# Swapping side chains on a minibinder for an IclR family regulator

The surface this binder covers is mostly helical, a patch of leucines and aromatic rings bordered by charged side chains. It lies toward the N-terminus of the target, an IclR family DNA-binding transcriptional regulator from Microbacteriaceae. The binder has 63 residues and four helices.

Target sequence: MQPHSSLTQGLSLLEGAADREQSGRAGYSVSRLADAVGLERSRASRLTQELRGSGYLEIDESQTLRPGPTFFGIAAARNEEWLRASRTVLRMLASRFDVSARLSTQSGAGVLLLRYETGVSAPDSSVRPGMTTPVWCTAAGRALLWDLDDTAIATLLQDVEFVGVGGPRAAHSTQEVLTLLGRDRENGHASAVEEFEQGLTELALPLRDRSGRVIAALSVVTRPATQHVQDRTVAELADASRRLQALVAGG

Starting binder: SENLLEIFAQDDDPEKSADARALLAFIRENGLTFEEFLRNGEFYADFIPNGDTVRSLLRIFAF

In silico complex, binder last:
């Protein structure tokens, strides 16, 4: 069955060129790549021309196609070892403590969920595809903001609408966020009791690269617990953070 | 990096460009860069229409 959209056809061309390059055999001309993926030659010619112009494909002296620098730049960004290993670490946290274990990164004034695992009895998450959670009323959010100064935070939040967002304890102003972040820094971890979702607590730590820069937040979401249980959970979260940080390249 | 979906969205045939345009709209509505979308795409593939297309996109960049 032949793909019919430009996206699926373009992806077939990229895959065909990448597979051929990995095989070590002589590369395909545009005509041979079209034949290999089952596309009409004029269609393949137009799509490969666009892909060459953007750097996803390149052509060599022999007029054969291979993946270009843009392709490898995206592939490198996607295939980080710590991100691949995070699933196992999150599953261990989730299974052992019956929590929702999460790895997140910053996207503007939002928190983008990268990976998550949920224990059997963990509370239901309201996080769905297409949603970002607010950086100002989540523990993961404050972990991501950990190293920012007050001015950078104020700039980040200057156009945010606080009203009607988050749960009953959500921050309603930049000053409240700064106060909460100050408390979290003194405590050594971020704690958000009912700030995003009623009845839920989030605990978070920054995840850092080797230069010390915050690159992600590691967090768990649970029902309210005693201080003793929270202290154990934070300790296990810190251990998980150390294990993932050991895999971060660079720095 | 040049956004691959922009390339495919420019096809004048609305049937051929629809899925690229839909994914671009999703990325924009969520305030993502294309690289952030690709880095996290396994999460999104389970929860959006055309998840198999997203999985193909992710597989290709696992080179």
């Amino acid at each position: 069955m032949q793909p019919h959209s430009s996206l699926t056809q373009g992806l077939s061309l990229l895959e065909g060129a990448a597979d051929r390059e990995q095989s070590g055999r002589a590369g395909y001309s545009v005509s041979r790549l079209a034949d290999a993926v089952g596309l009409e030659r004029s269609r393949a010619s137009r799509l490969t021309q666009e892909l060459r112009g953007s750097g996803y494909l390149e052509i060599d002296e022999s007029q054969t196609l291979r993946p270009g620098p843009t392709f490898f730049g995206i592939a490198a960004a996607r295939n980080e070892e710590w991100l691949r290993a995070s699933r196992t670490v999150l599953r261990m946290l989730a299974s052992r403590f019956d929590v929702s274990a999460r790895l997140s990164t910053q996207s503007g004034a939002g928190v983008l969920l990268l990976r998550y695992e949920t224990g059997v009895s963990a509370p239901d998450s309201s996080v769905r595809p297409g949603m970002t959670t607010p950086v100002w009323c989540t523990a993961a959010g404050r972990a991501l903001l950990w190293d920012l100064d007050d001015t950078a935070i104020a700039t980040l939040l200057q156009d945010v609408e606080f009203v009607g967002v988050g749960g009953p304890r959500a921050a309603h102003s930049t000053q409240e966020v700064l106060t909460l972040l100050g408390r979290d820094r003194e405590n050594g971890h971020a704690s958000a009791v009912e700030e995003f979702e009623q009845g839920l607590t989030e605990l978070a730590l920054p995840l850092r690269d080797r230069s010390g820069r915050v690159i992600a937040a590691l967090s768990v979401v649970t029902r309210p617990a005693t201080q003793h249980v929270q202290d154990r959970t934070v300790a296990e979260l810190a251990d998980a953070s150390r294990r993932l940080q050991a895999l971060v390249a660079g720095g | 990096s040049e956004n691959l979906l922009e390339i495919f969205a420019q096809d004048d045939d609305p049937e051929k460009s629809a899925d690229a345009r839909a994914l671009l709209a999703f990325i924009r509505e969520n305030g993502l860069t294309f690289e952030e979308f690709l880095r996290n795409g396994e999460f999104y593939a389970d929860f959006i229409p055309n998840g198999d297309t997203v999985r193909s996109l992710l597989r290709i960049f696992a080179f």

Every structure and binding outcome here is a computer prediction, with nothing measured in the lab. Each round makes one or more swaps in the current lead, the best design so far, and is judged against it.

Round 1. What happens when F8R puts a charge on the binder's first helix? Result: the swap is predicted to impair binding severely. The phenylalanine nestles among target residues S6, L7, G10, L47 and L51, whereas the arginine variant cannot be placed reliably. Burying a charge among leucines is probably too costly. The starting design remains the current lead.

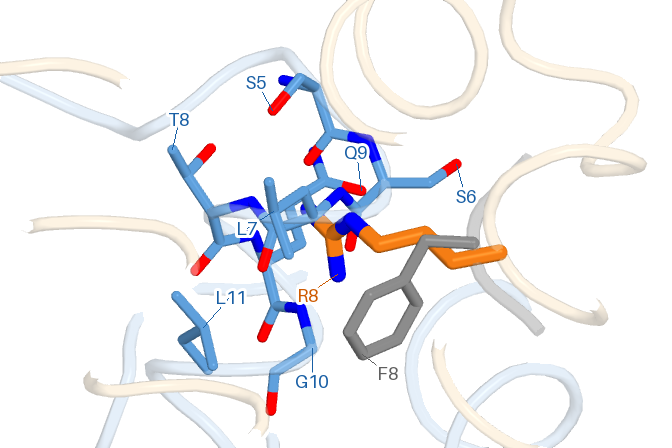
F8R overlaid on the earlier pose near target L7, G10 and L11, with the old side chain gray, the new one orange and target residues blue. Here and below, any dashes link polar atoms that lie close in one sampled model; the text counts only contacts that most of the models share.

Round 2. Does E2Q, which removes a charge near the binder's N-terminus, make a difference? Result: it is predicted to be neutral and is not kept. Both residues make a backbone hydrogen bond to target Y56, which presumably depends little on the side chain. Glutamine also touches target S54, to no evident benefit.

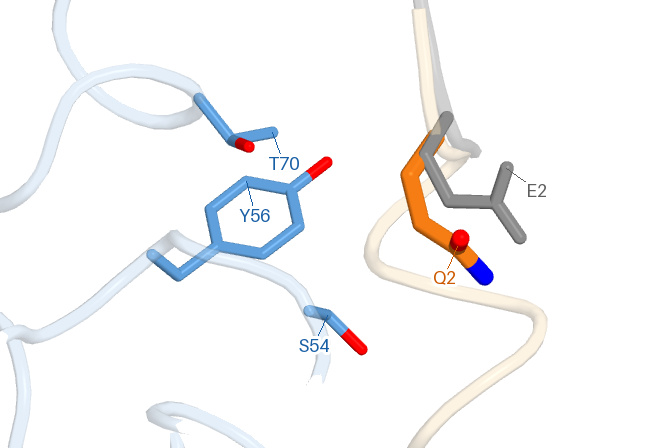
E2Q beside target S54, Y56 and T70, with the old binder overlaid on the new pose.

Round 3. How do F43Y in helix 3 and T53A in helix 4 fare together? Result: the calculation favors the pair, and both enter the current lead. The ring at position 43 moves from target L113 and Y116 to P129, while position 53 trades target L7 for M1. Binder E36 also gains a hydrogen bond to target S107 and contact with L112. Neither swap can be credited alone.

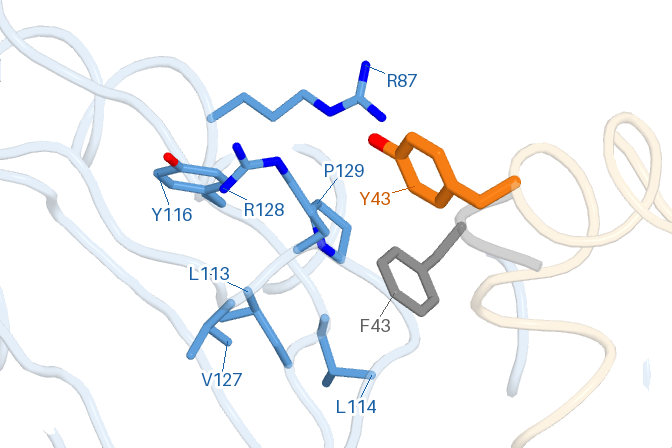
F43Y with target L113, Y116 and P129.

Round 4. What comes of adding a hydroxyl to helix 2 with A18S? Result: predicted binding is essentially unchanged, so the current lead stands. The alanine has no lasting contact with the target and the serine only grazes target Q2, which suggests a peripheral position.

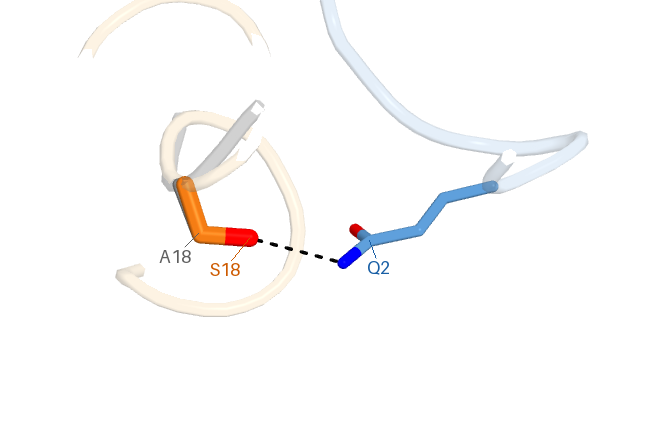
A18S near target Q2, with the old binder overlaid on the new pose.

Round 5. And I27R, farther along the same helix? Result: it is strongly disfavored by the calculation and dropped. The isoleucine makes no consistent target contact, so the interface does not explain why the variant lacks a dependable binding mode. Arginine may disturb the binder's own fold.

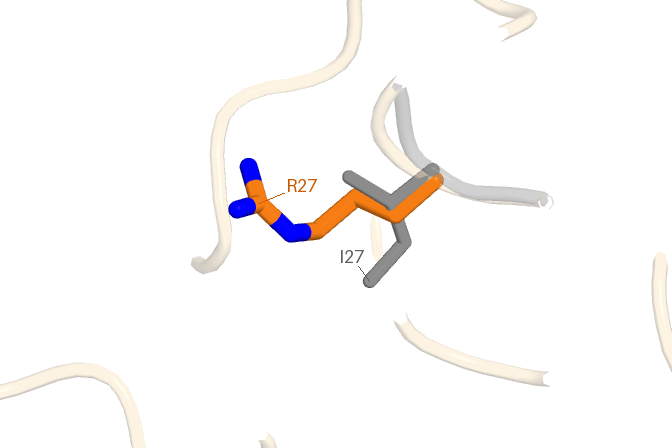
I27R overlaid on the earlier pose, with no target residue near enough to draw.

Round 6. What does L38R do in helix 3? Result: it is predicted to be highly deleterious, and leucine stays. L38 makes a backbone hydrogen bond to target R78, and no convincing complex emerges after the swap. A positive charge beside that arginine could be repelled, or the leucine's shape may be needed to seat the helix.

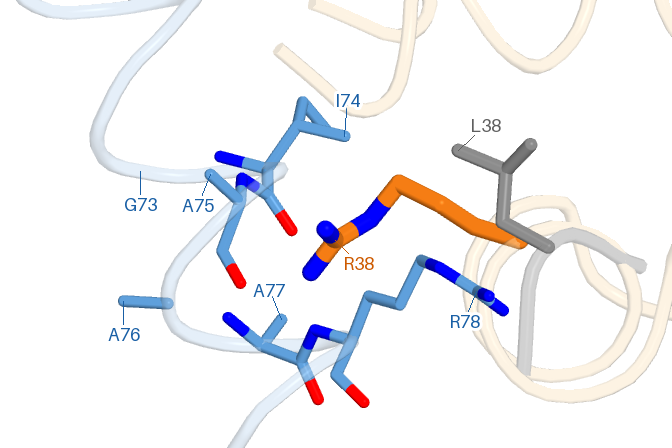
L38R overlaid on the earlier pose near target I74, A77 and R78.

Round 7. What if two branched side chains arrive at once, through F8I and R39V? Result: the pair is predicted to impair binding greatly and is discarded. In the current lead, F8 sits against target S6, L7, G10, L11 and L51. R39, in helix 3, forms a salt bridge with target E80, hydrogen bonds to the A77 backbone and lies against L83 and L114. The variant has no trustworthy placement, and this round alone cannot divide the blame.

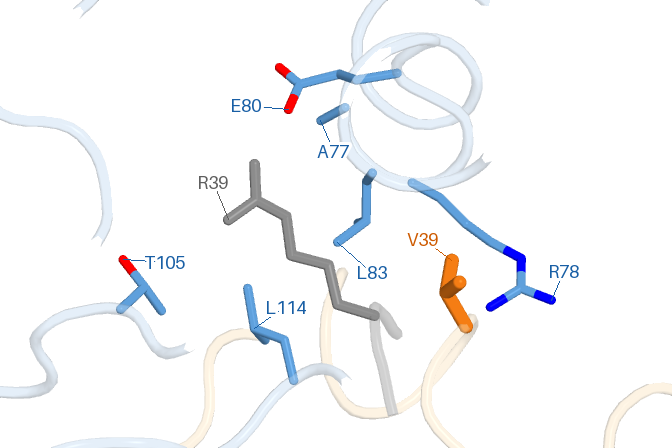
R39V from the double swap, overlaid on the earlier pose near target A77, E80, L83 and L114.

Round 8. How does R39V behave alone? Result: the calculation disfavors it, and arginine is retained. Valine loses the salt bridge and packing, making only a backbone hydrogen bond to target R115. It is probably too short, as well as uncharged. The milder setback implies that F8I added to the damage in round 7.

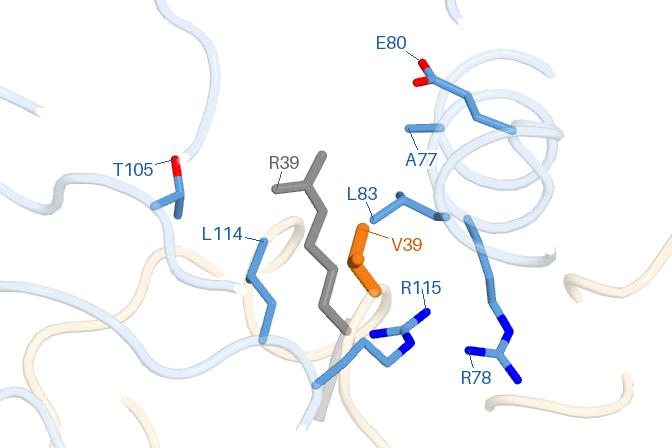
R39V with target E80, L83, L114 and R115.

Round 9. What about an aromatic ring there, with R39Y? Result: this swap is predicted to be strongly deleterious and is left behind. The model finds no reliable way to seat the variant. Tyrosine, like valine, cannot form the salt bridge to target E80, and its rigid ring may fit poorly where arginine lies along L83 and L114.

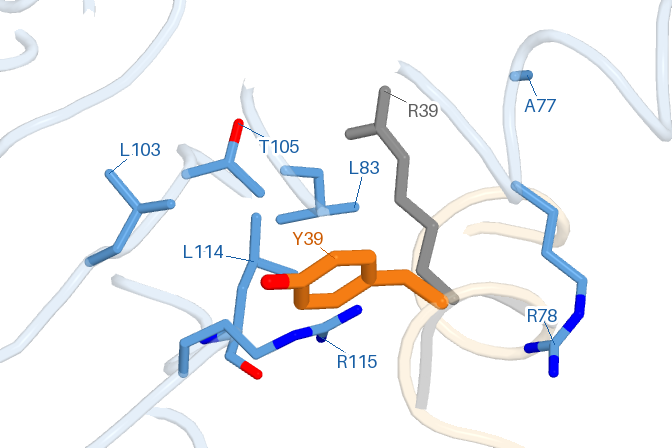
R39Y overlaid on the earlier pose near target A77, L83 and L114.

Round 10. What follows from combining E42Q in helix 3 with L57V in helix 4? Result: the combination is predicted to impair binding, so neither is kept. Glutamine gives up the salt bridge to target R78 and merely brushes R115, while the shorter valine still meets target L11. The lost charge pair is a plausible cause, but neither swap is tested separately.

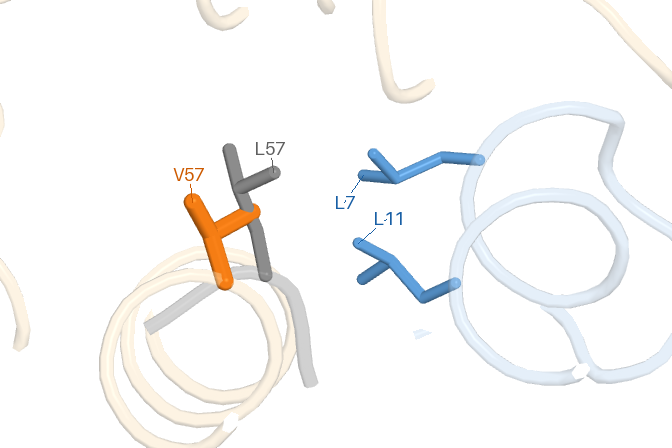
L57V beside target L7 and L11.

Round 11. Does enlarging a helix 1 side chain with L4F matter? Result: the predicted effect is neutral, leaving the current lead in place. Phenylalanine keeps the leucine's contacts with target L14 and Y56 and adds L11 and L51. However, binder F8 loses target L51 and binder E2 loses its bond to Y56, so gains and losses may cancel.

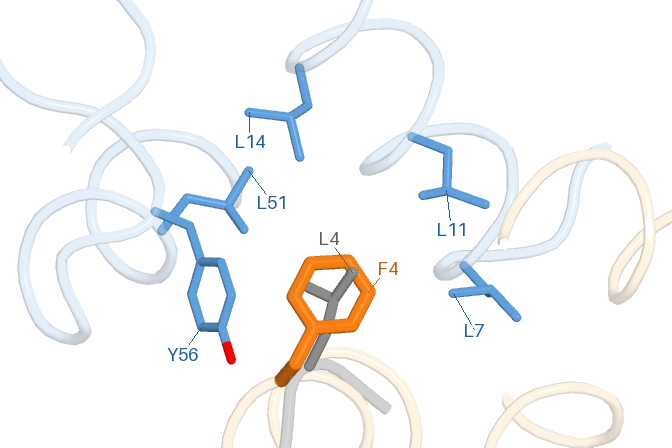
L4F among target L11, L14, L51 and Y56.

Round 12. How does a different ring fare in helix 1, with F8H? Result: it is heavily disfavored by the calculation, and phenylalanine stays. No credible bound arrangement is found. Histidine is smaller and more polar, and likely a poor match for target L7, L11 and L51. Together with the arginine and isoleucine variants, this suggests a need for a large, nonpolar ring.

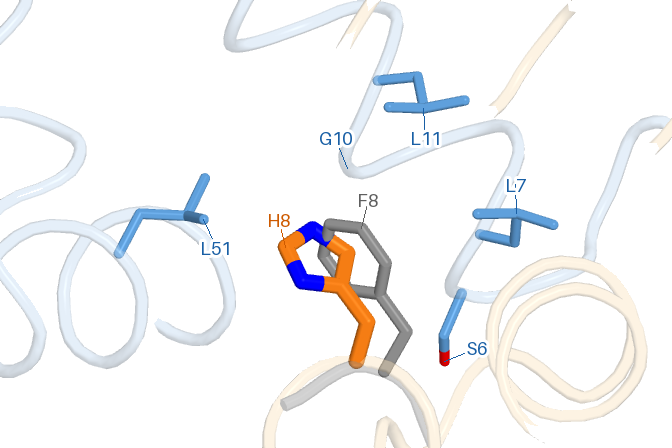
F8H overlaid on the earlier pose among target S6, L7, G10, L11 and L51.

Round 13. What do L38F and the C-terminal swap F63P do together? Result: they are predicted to be very deleterious, and both are dropped. Beforehand, L38 has its backbone bond to target R78, and F63 only skims A75 and N79. Afterward, the binder's position is uncertain. Extra bulk at 38 or proline's constrained backbone could be responsible, and the contacts do not say which.

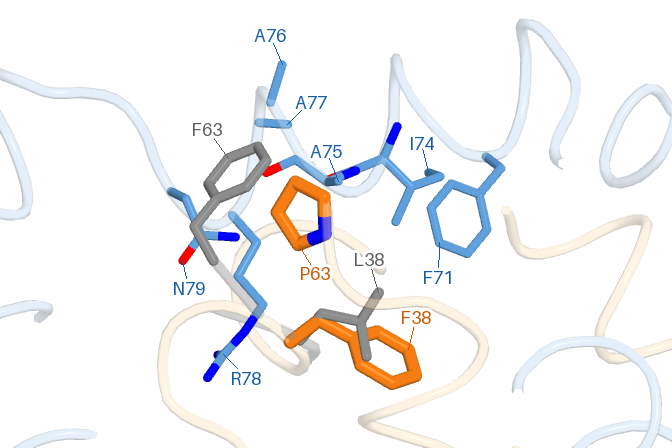
F63P and L38F overlaid on the earlier pose near target F71, A75, R78 and N79.

Round 14. What is the effect of A62S at the end of helix 4? Result: it is predicted to be beneficial and joins the current lead. Where alanine makes only glancing contact with target N79, serine hydrogen bonds to R78. A small polar group seems to suit this charged edge. Binder E35 also shifts from target A77 to I74.

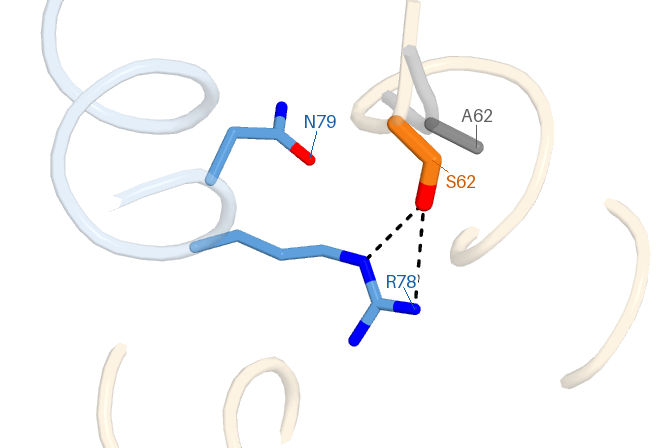
A62S beside target R78 and N79.

Round 15. What happens when S56F adds a ring to helix 4? Result: the calculation shows no real preference, so serine remains. A faint touch on target L11 becomes packing against M1, T8, L11 and E15. Meanwhile, binder Y44 loses a hydrogen bond to the target G130 backbone and binder F63 leaves target F71, perhaps offsetting the gain.

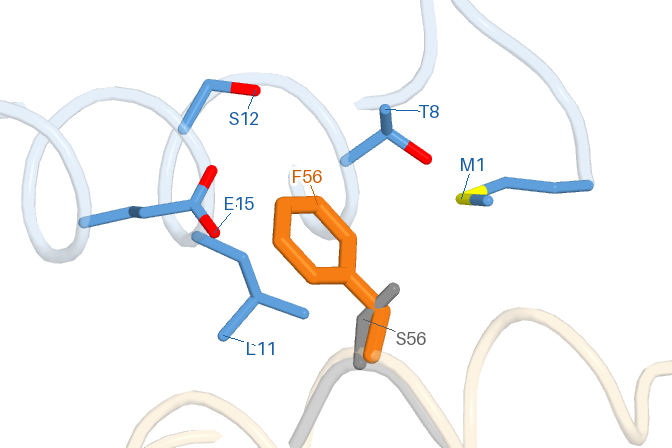
S56F with target M1, T8, L11 and E15.

Round 16. How does helix 2 respond to the larger side chain of A20Y? Result: the swap is predicted to impair binding sharply and is not adopted. Alanine sits just within reach of target L7, and the tyrosine variant has no well-defined placement. There is probably too little room for a ring.

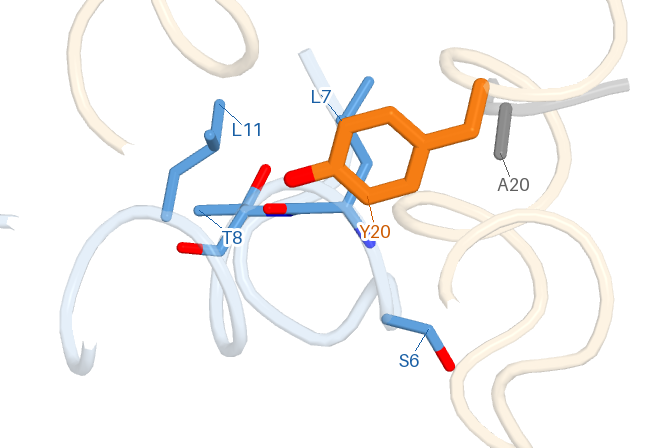
A20Y overlaid on the earlier pose near target S6, L7, T8 and L11.

Round 17. What does an unbranched side chain do in helix 4, with L57M? Result: it is predicted to improve binding and is carried forward. Methionine rests against target L11, as leucine and valine do. Binder F63 gains target A18 and E21, though some contacts go, including the bond from binder S62 to target R78. The longer, flexible chain may let the helix settle differently, but the contacts offer no clear explanation.

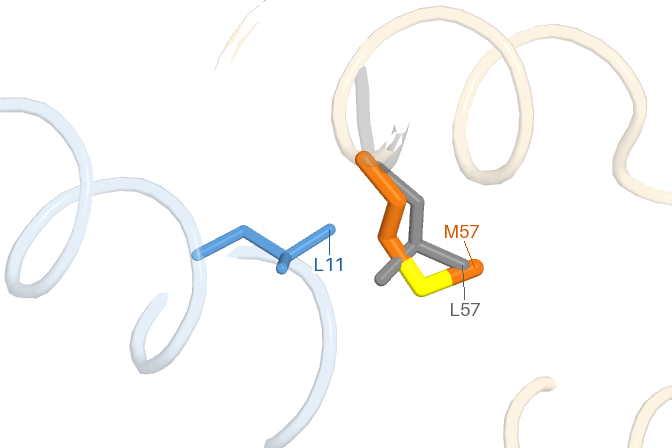
L57M beside target L11, with the old binder overlaid on the new pose.

The best design overall carries F43Y, T53A, L57M and A62S, and the calculation strongly favors it over the starting binder.

Final binder: SENLLEIFAQDDDPEKSADARALLAFIRENGLTFEEFLRNGEYYADFIPNGDAVRSMLRIFSF

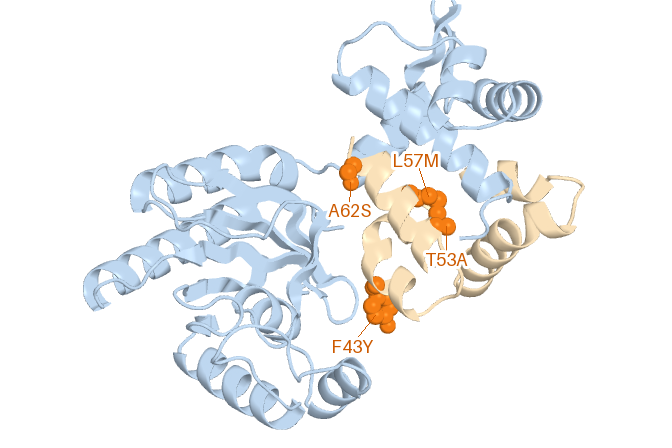
The final complex, with the target pale blue, the binder pale orange and the side chains changed by F43Y, T53A, L57M and A62S as orange spheres.

So what does this target want? The predictions favor a nonpolar center supplied by helices 1 and 4. Binder L4, I7 and F8 cover the patch around target L7, L11, L14, L51 and Y56, with phenylalanine preferred over every alternative tried at position 8. Binder M57, I60, F61 and F63 extend the coverage from target L11 to F71, F72 and I74, and methionine is favored over leucine at 57.

Around that center, the modelled complex pairs opposite charges: binder D11 with target R43, binder E42 with target R78, and binder R59 with target E15. The calculation also favors arginine at 39, serine at 62, and tyrosine at 43 together with alanine at 53, although of these only A53 is among the final design's main contacts.

The predictions argue against charged or polar side chains at binder position 8, a bulky ring at 20, arginine at 27 or 38, and valine or tyrosine at 39. Larger rings at 4 and 56 touch more of the target without improving predicted binding, so a new contact should be weighed against those it displaces.